# Substitutions in a minibinder against a (2Fe-2S)-binding protein

An arginine sits in a loop of the target, a (2Fe-2S)-binding protein from the Terrabacteria group, offering a binder both a charged tip and a long hydrocarbon stem.

Target sequence: MATIIAEGKTFEAADGTRLVNAIEDAGIDILHRCGGNARCTTCRVTFNSGEPTSFHPREKAKLESSDNVGNFRLSCHILCEGTMDVNVRQTMAGTGLDDPGSRPSDEIPADD

Starting minibinder, 85 residues: MSDKEKIKIILDWMDDPKSAFKNSSPEEREKFLEVLREFFPDYPEYIERVARAIDEGDVKKIEEAIDELFDKAGKEFNKLLDKYL

Predicted complex (target, then binder):
């Protein structure tokens, strides 16, 4: 089990759960406007602690192409582990969008 | 149309290009292309690939063309997100 802290809430998620899904299941209105495909960057988070040192290849490529390496991480391509304390950077309430996007699949899509 | 509404159109096509294509009228498809040209004026070749894929009705090519545009214009798109979201 992983412990997640986000938006003033503390909740548990199974190890290997996509971080974006754990945050949404806790009732936080995080955006994922490409459906969790590392395309739109609306699932962006920053870490207070527990940031993984590795990057999924799709996350890294998108952060590089958008010049955002070091600015935020993509929660749709981070798997829950340990204790993760995050700031959700884009929400429906904060942006005024009325649709968070398609629910990301339970597993990060296979490469190719 | 407000800039936030225009950004929402882009996000809908990034989210599910199959549904965006199948559920859109020709006028809505032309609106999408107008929004792309407005926000990404430096990428006309990539926008024309999107337009051609839409004209062909080939959802796989639409998805690929959208991905290529936003891989190339990633900085510009993220500036729009920062400004309007």

Every structure and binding outcome here is a prediction, with no affinity measurement behind it.

That arginine is R33, and at the start it meets L11, D12 and D15 of the binder's helix 1. The binder's helix 5 runs past target R39, C40, R44 and K62. Each round alters the working design, meaning the best one so far.

## Round 1: E5->K

What does the charge reversal E5->K do in the binder's helix 1?

Prediction: The modelled interaction stays about the same. Neither glutamate nor lysine keeps up a contact with the target, which probably explains why the charge matters so little. The working design retains E5.

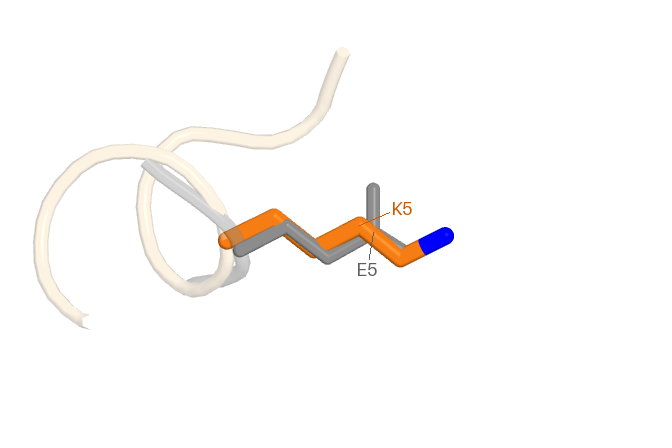
Binder E5->K, with no target residue near enough to draw; close-ups show the old side chain in gray, the new one in orange and target residues in blue. Dashes in these pictures mark polar contacts in a single prediction; the text goes by what most predictions agree on, which may be fewer bonds.

## Round 2: F77->M

How does the binder respond when F77->M trades a ring in helix 5 for a flexible chain?

Prediction: Its modelled interaction gets weaker. Phenylalanine rests against target C40, whereas methionine finds no lasting partner, and a new contact between binder L81 and target T42 does not make up the difference. A flat, rigid ring may cover this loop better. F77 stays.

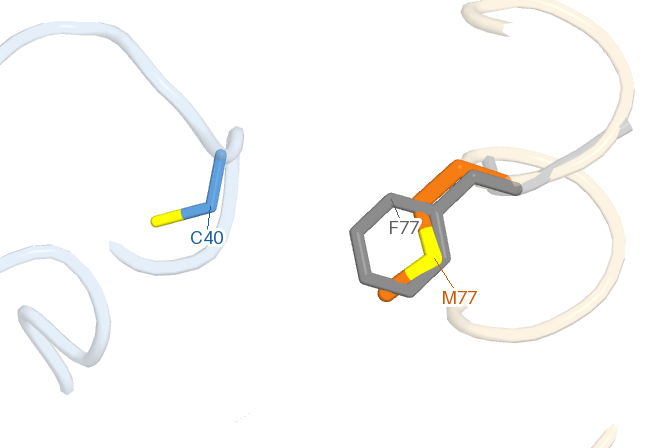
Binder F77->M beside target C40.

## Round 3: D55->A

What follows when D55->A removes a negative charge from the binder's helix 4?

Prediction: There is little change in the modelled interaction. As at position 5, neither the old nor the new side chain engages the target steadily. The substitution is not carried forward.

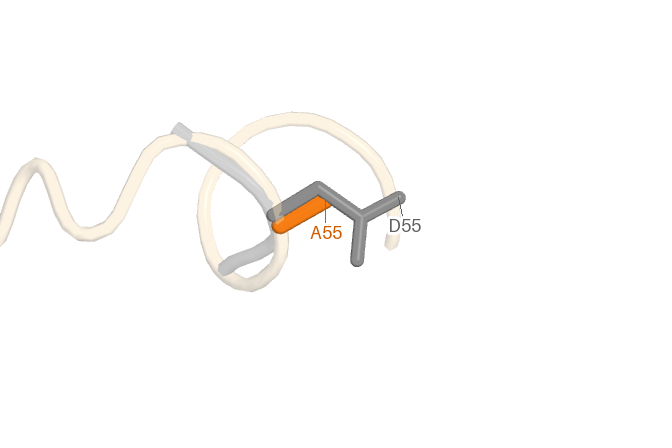
Binder D55->A, with no target residue close enough to show.

## Round 4: L11->K, D15->N and D71->E

What is the joint effect of binder substitutions L11->K, D15->N and D71->E?

Prediction: The modelled interaction becomes far weaker. In the working design, L11 and D15 lie against target R33, D15 hydrogen-bonds to target S102, and D71 forms a salt bridge with target K62. The variant cannot be placed reliably, so its contacts are unknown. Adding a positive charge and removing a negative one beside an arginine is plausibly unfavorable, but no substitution is isolated here. All are dropped.

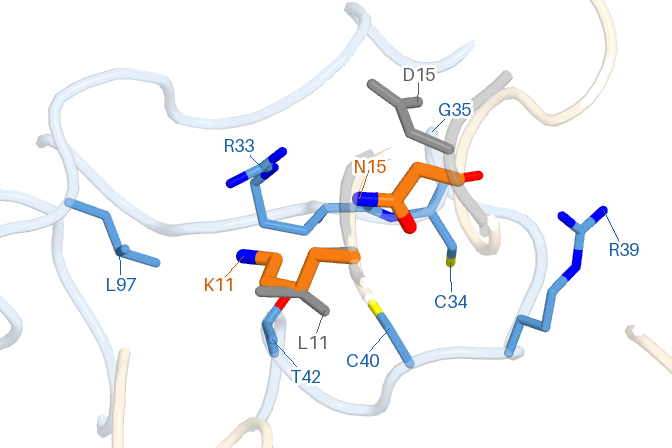
Binder D15->N and L11->K, overlaid on the earlier pose near target R33, C34 and C40.

## Round 5: L11->V

How does L11->V, which keeps this binder position hydrophobic, fare alone?

Prediction: It greatly weakens the modelled interaction. Leucine leans on target R33, while the valine variant has no dependable binding position. Valine is shorter, branches next to the backbone and is less suited to helices, so shape and reach may matter as well as hydrophobicity. L11 is kept.

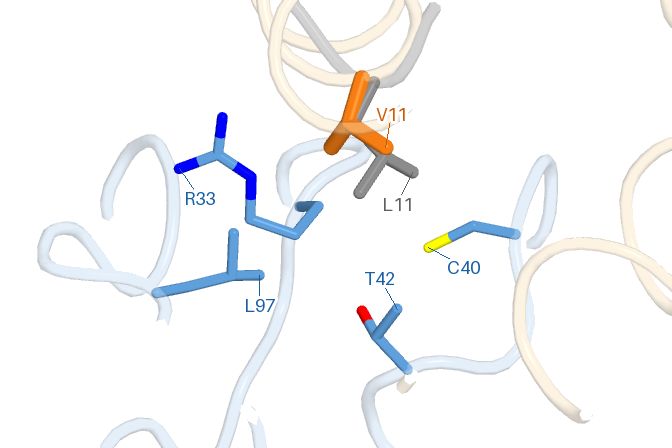
Binder L11->V with target R33, C40, T42 and L97.

## Round 6: L11->M, D15->I and D67->S

What happens when the binder takes L11->M, D15->I and D67->S together?

Prediction: A much weaker modelled interaction results, with no trustworthy arrangement of the complex. Methionine reshapes the side chain that meets target R33, isoleucine cannot supply aspartate's hydrogen bonds to target S102, and serine lacks the charge for D67's salt bridge to target R39. Any of these could contribute, and none is adopted.

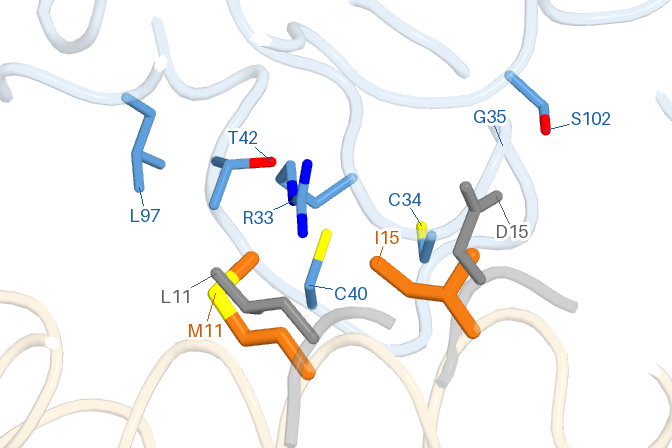
Binder D15->I and L11->M near target R33, C34, C40 and S102.

## Round 7: D15->W

What comes of placing a large aromatic side chain in the binder's helix 1 with D15->W?

Prediction: The modelled interaction weakens sharply. Aspartate fits against target R33 and hydrogen-bonds to both the backbone and side chain of target S102. With tryptophan, the binder's placement is uncertain. Lost polar contacts, added bulk or both may be responsible. D15 remains.

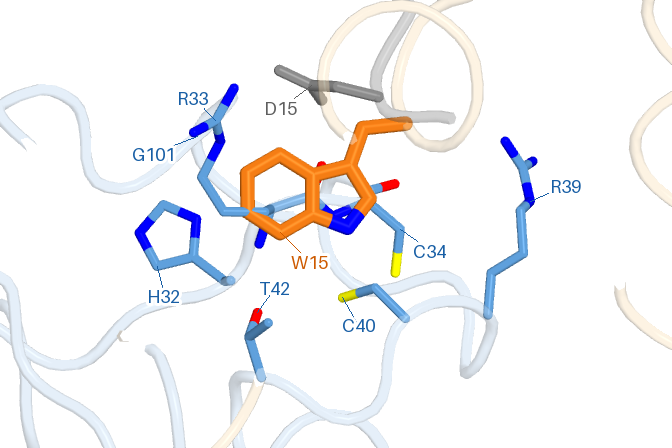
Binder D15->W, superimposed on the earlier pose near target H32, R33, C34 and G101.

## Round 8: K8->Q, E63->D and L81->I

Where do K8->Q, E63->D and L81->I leave the binder?

Prediction: Together they make the modelled interaction stronger. K8 only grazes target R33 and D98, whereas Q8 settles against target L97. D63 preserves glutamate's salt bridge to target R39, and I81, like leucine, just brushes target C40, T41, T42, R44 and Q90. Binder K75 also gains a hydrogen bond from its backbone to that of target S65.

Removing a positive charge near R33 may help, though the credit cannot be assigned to one substitution. All three enter the working design.

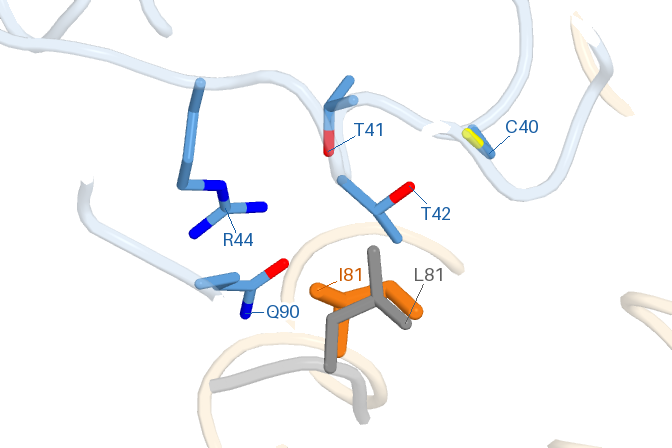
Binder L81->I with target C40, T41, T42, R44 and Q90.

## Round 9: L11->K

What does L11->K do to the binder without accompanying substitutions?

Prediction: The modelled interaction is far weaker, and no reliable pose emerges. The neutral leucine against target R33 gives way to a positive side chain, which could repel the arginine. Since neutral valine also fares badly, losing leucine's fit may be part of the cost. L11 stays.

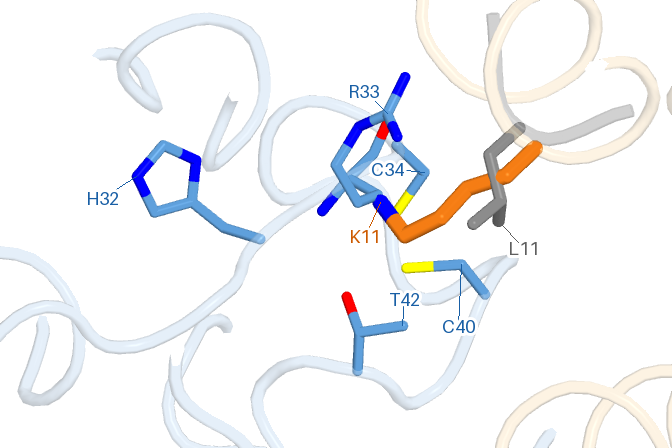
Binder L11->K, laid over the earlier pose beside target H32, R33, C34, C40 and T42.

## Round 10: L11->A, D15->M and F70->Y

How do binder substitutions L11->A, D15->M and F70->Y work in combination?

Prediction: They leave the modelled interaction much weaker and the binding geometry unresolved. Alanine offers target R33 less surface than leucine, and methionine lacks the carboxylate that suits target S102. F70 hydrogen-bonds to target K62 through its backbone, which tyrosine could do in principle, but its own effect is unknown. The set is discarded.

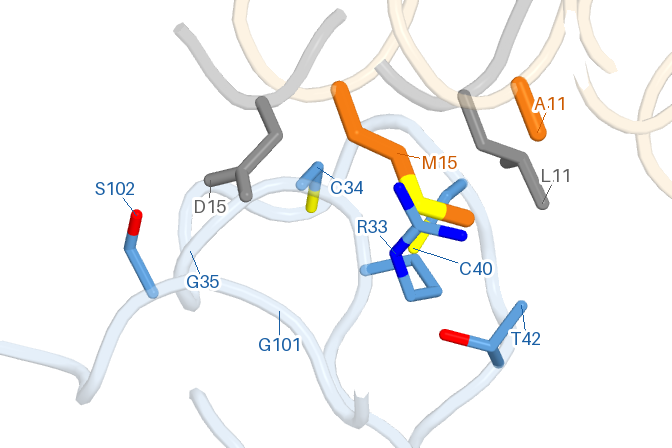
Binder D15->M and L11->A, overlaid on the earlier pose near target R33, C34, G101 and S102.

## Round 11: D71->F

What happens when D71->F swaps an acid for an aromatic ring in the binder's helix 5?

Prediction: The modelled interaction grows stronger. Aspartate's salt bridge to target K62 is replaced by ring contacts with A61 and S65 on the target's helix. Meanwhile, binder N78 loses its hydrogen bond to target T41 and its contact with target S66. Covering the helix may be worth more than a charge pair that competes with water. F71 joins the working design.

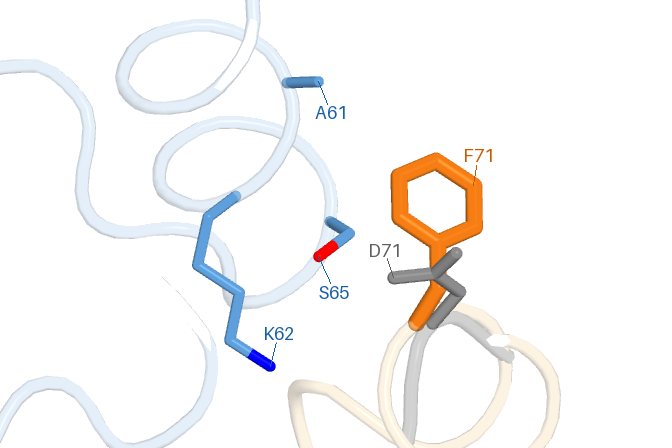
Binder D71->F with target A61, K62 and S65.

## Round 12: L11->E, G74->S and D82->Q

What results from giving the binder L11->E, G74->S and D82->Q?

Prediction: The modelled interaction loses a great deal of strength, and the variant's contacts cannot be read with confidence. Glutamate replaces the leucine against target R33, serine adds bulk where glycine skims target K62, S65 and S66, and glutamine removes the charge that pairs with target R44. Any attraction between E11 and R33 is apparently too little to rescue the combination, which is set aside.

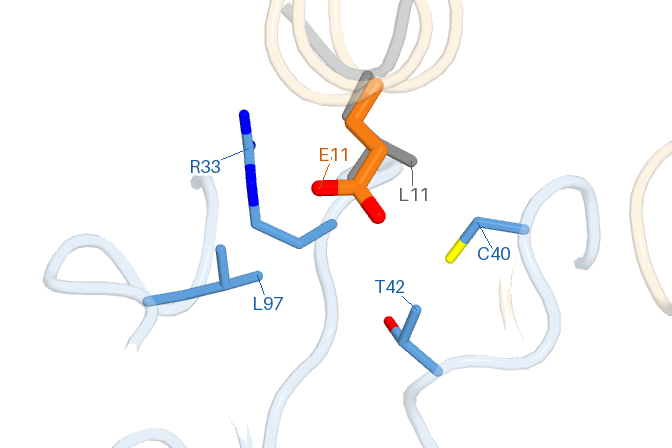
Binder L11->E, superimposed on the earlier pose with target R33, C40, T42 and L97.

## Round 13: F70->S

How does the binder fare when F70->S puts a small polar residue next to F71?

Prediction: A stronger modelled interaction follows. Serine keeps phenylalanine's backbone hydrogen bond to target K62, so the contact changes lie elsewhere. Binder F71 leaves target S65 to lie against R58 and K62, and binder N78 regains target S66. Binder M14 and D15 lose touch with target C40 and G101, respectively. A smaller neighbor may let F71 settle better on the target's helix. S70 is carried forward.

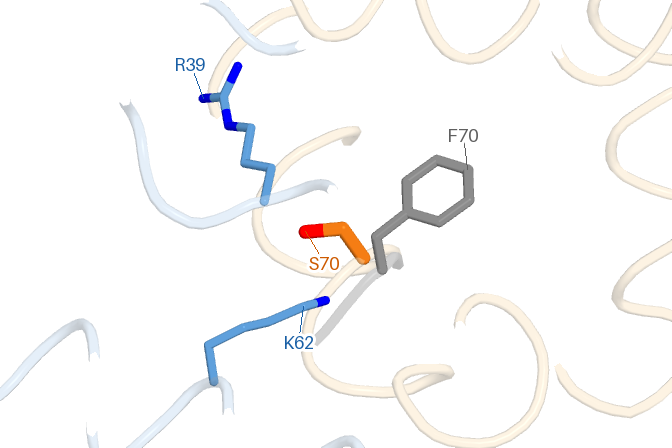
Binder F70->S with target R39 and K62.

## Round 14: M14->N

What is the effect of M14->N, a shorter, polar side chain in the binder's helix 1?

Prediction: The modelled interaction gets far weaker. Asparagine retains methionine's packing and backbone hydrogen bond with target R39, and even adds a hydrogen bond to it. Next door, binder D15 gains hydrogen bonds to the target backbone at R33 and G35 and touches G101, but loses the salt bridge it now has with R33 and its contact with C34. That rearrangement may be costly, although the contacts do not clearly explain so large a drop. M14 stays.

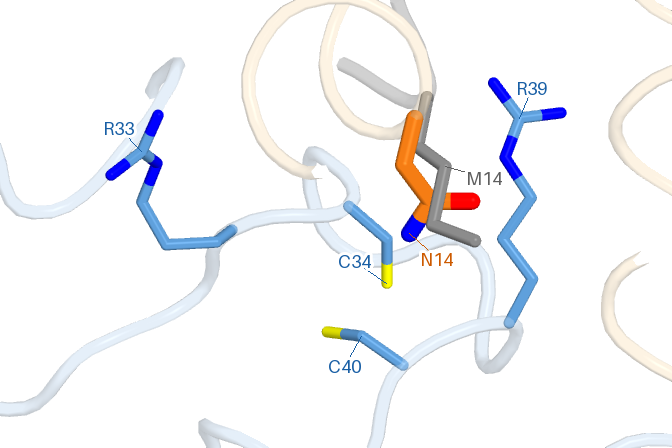
Binder M14->N with target R33, C34, R39 and C40.

## Round 15: D15->A

What happens when D15->A trims this binder side chain to a methyl group?

Prediction: The modelled interaction is greatly weakened. Alanine still touches target C34, but the salt bridge to R33, the hydrogen bonds to S102 and the packing against both disappear. Binder D12 no longer sits near the like charge of target D99, yet that does not compensate. With both alanine and tryptophan faring badly, aspartate's polar contacts seem to be what matters. D15 is retained.

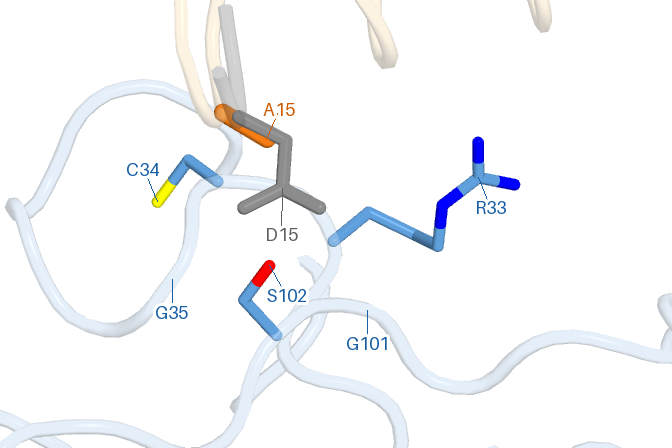
Binder D15->A with target R33, C34, G35, G101 and S102.

## Round 16: D67->N, S70->L and L85->N

What do binder substitutions D67->N, S70->L and L85->N do together?

Prediction: They make the modelled interaction much weaker, leaving the binder's position in doubt. N67 lacks the charge with which D67 now bridges target R39 and R58. Leucine restores bulk where the backbone of S70 bonds to target K62, and N85 replaces a hydrophobic end residue resting on target T95 and L97. Their separate effects are unknown, and none is kept.

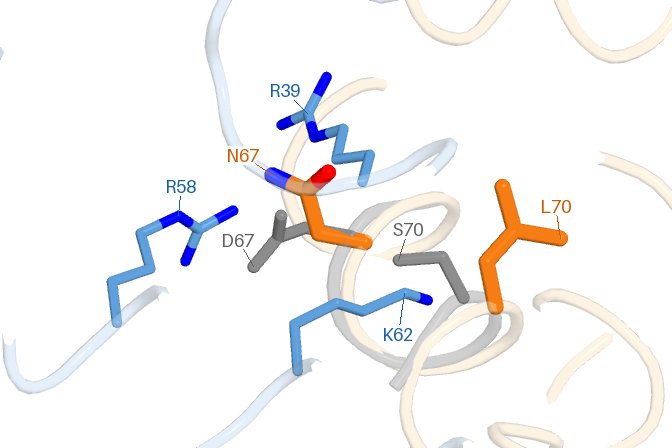
Binder D67->N and S70->L, laid over the earlier pose with target R39, R58 and K62.

## The final design

The best design comes from round 13 and carries K8->Q, E63->D, F70->S, D71->F and L81->I. Its modelled interaction is far stronger than that of the starting design, and its interface is predicted with confidence.

Final sequence: MSDKEKIQIILDWMDDPKSAFKNSSPEEREKFLEVLREFFPDYPEYIERVARAIDEGDVKKIDEAIDELSFKAGKEFNKLIDKYL

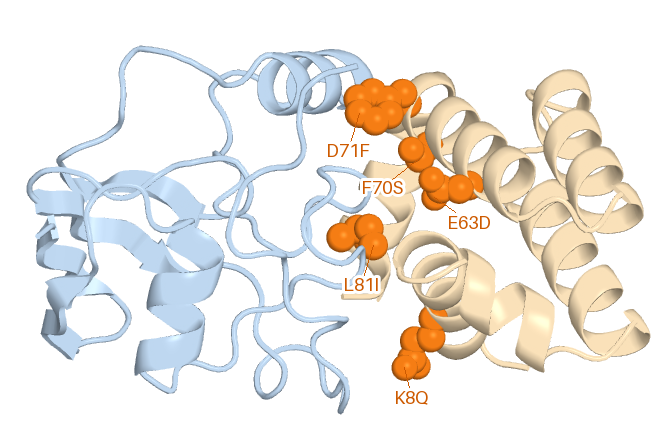
The whole final complex, with the target in pale blue, the binder in pale orange and side chains that differ from the start as orange spheres.

## What this target wants from a binder

On the binder's helix 1, the predictions favor leucine at 11 against target R33, methionine at 14 against target R39, and aspartate at 15 to engage target R33 and S102. Every lone substitution tried at these positions greatly weakens the modelled interaction, even one that adds hydrogen bonds.

On helix 5, they favor aromatic rings at 71, against the target's helix, and at 77, against target C40, with a small residue such as serine at 70. The favored design also pairs binder acids with target arginines: D12 with R33, D63 with R39, D67 with R39 and R58, and D82 with R44. None of those acids is tested alone, and Q8, D63 and I81 are supported only as a group.

The predictions argue against shortening L11 or making it positive, putting asparagine at 14, removing the carboxylate at 15, or giving up the ring at 77. The charge changes tried away from the interface, at binder positions 5 and 55, offer no clear predicted gain.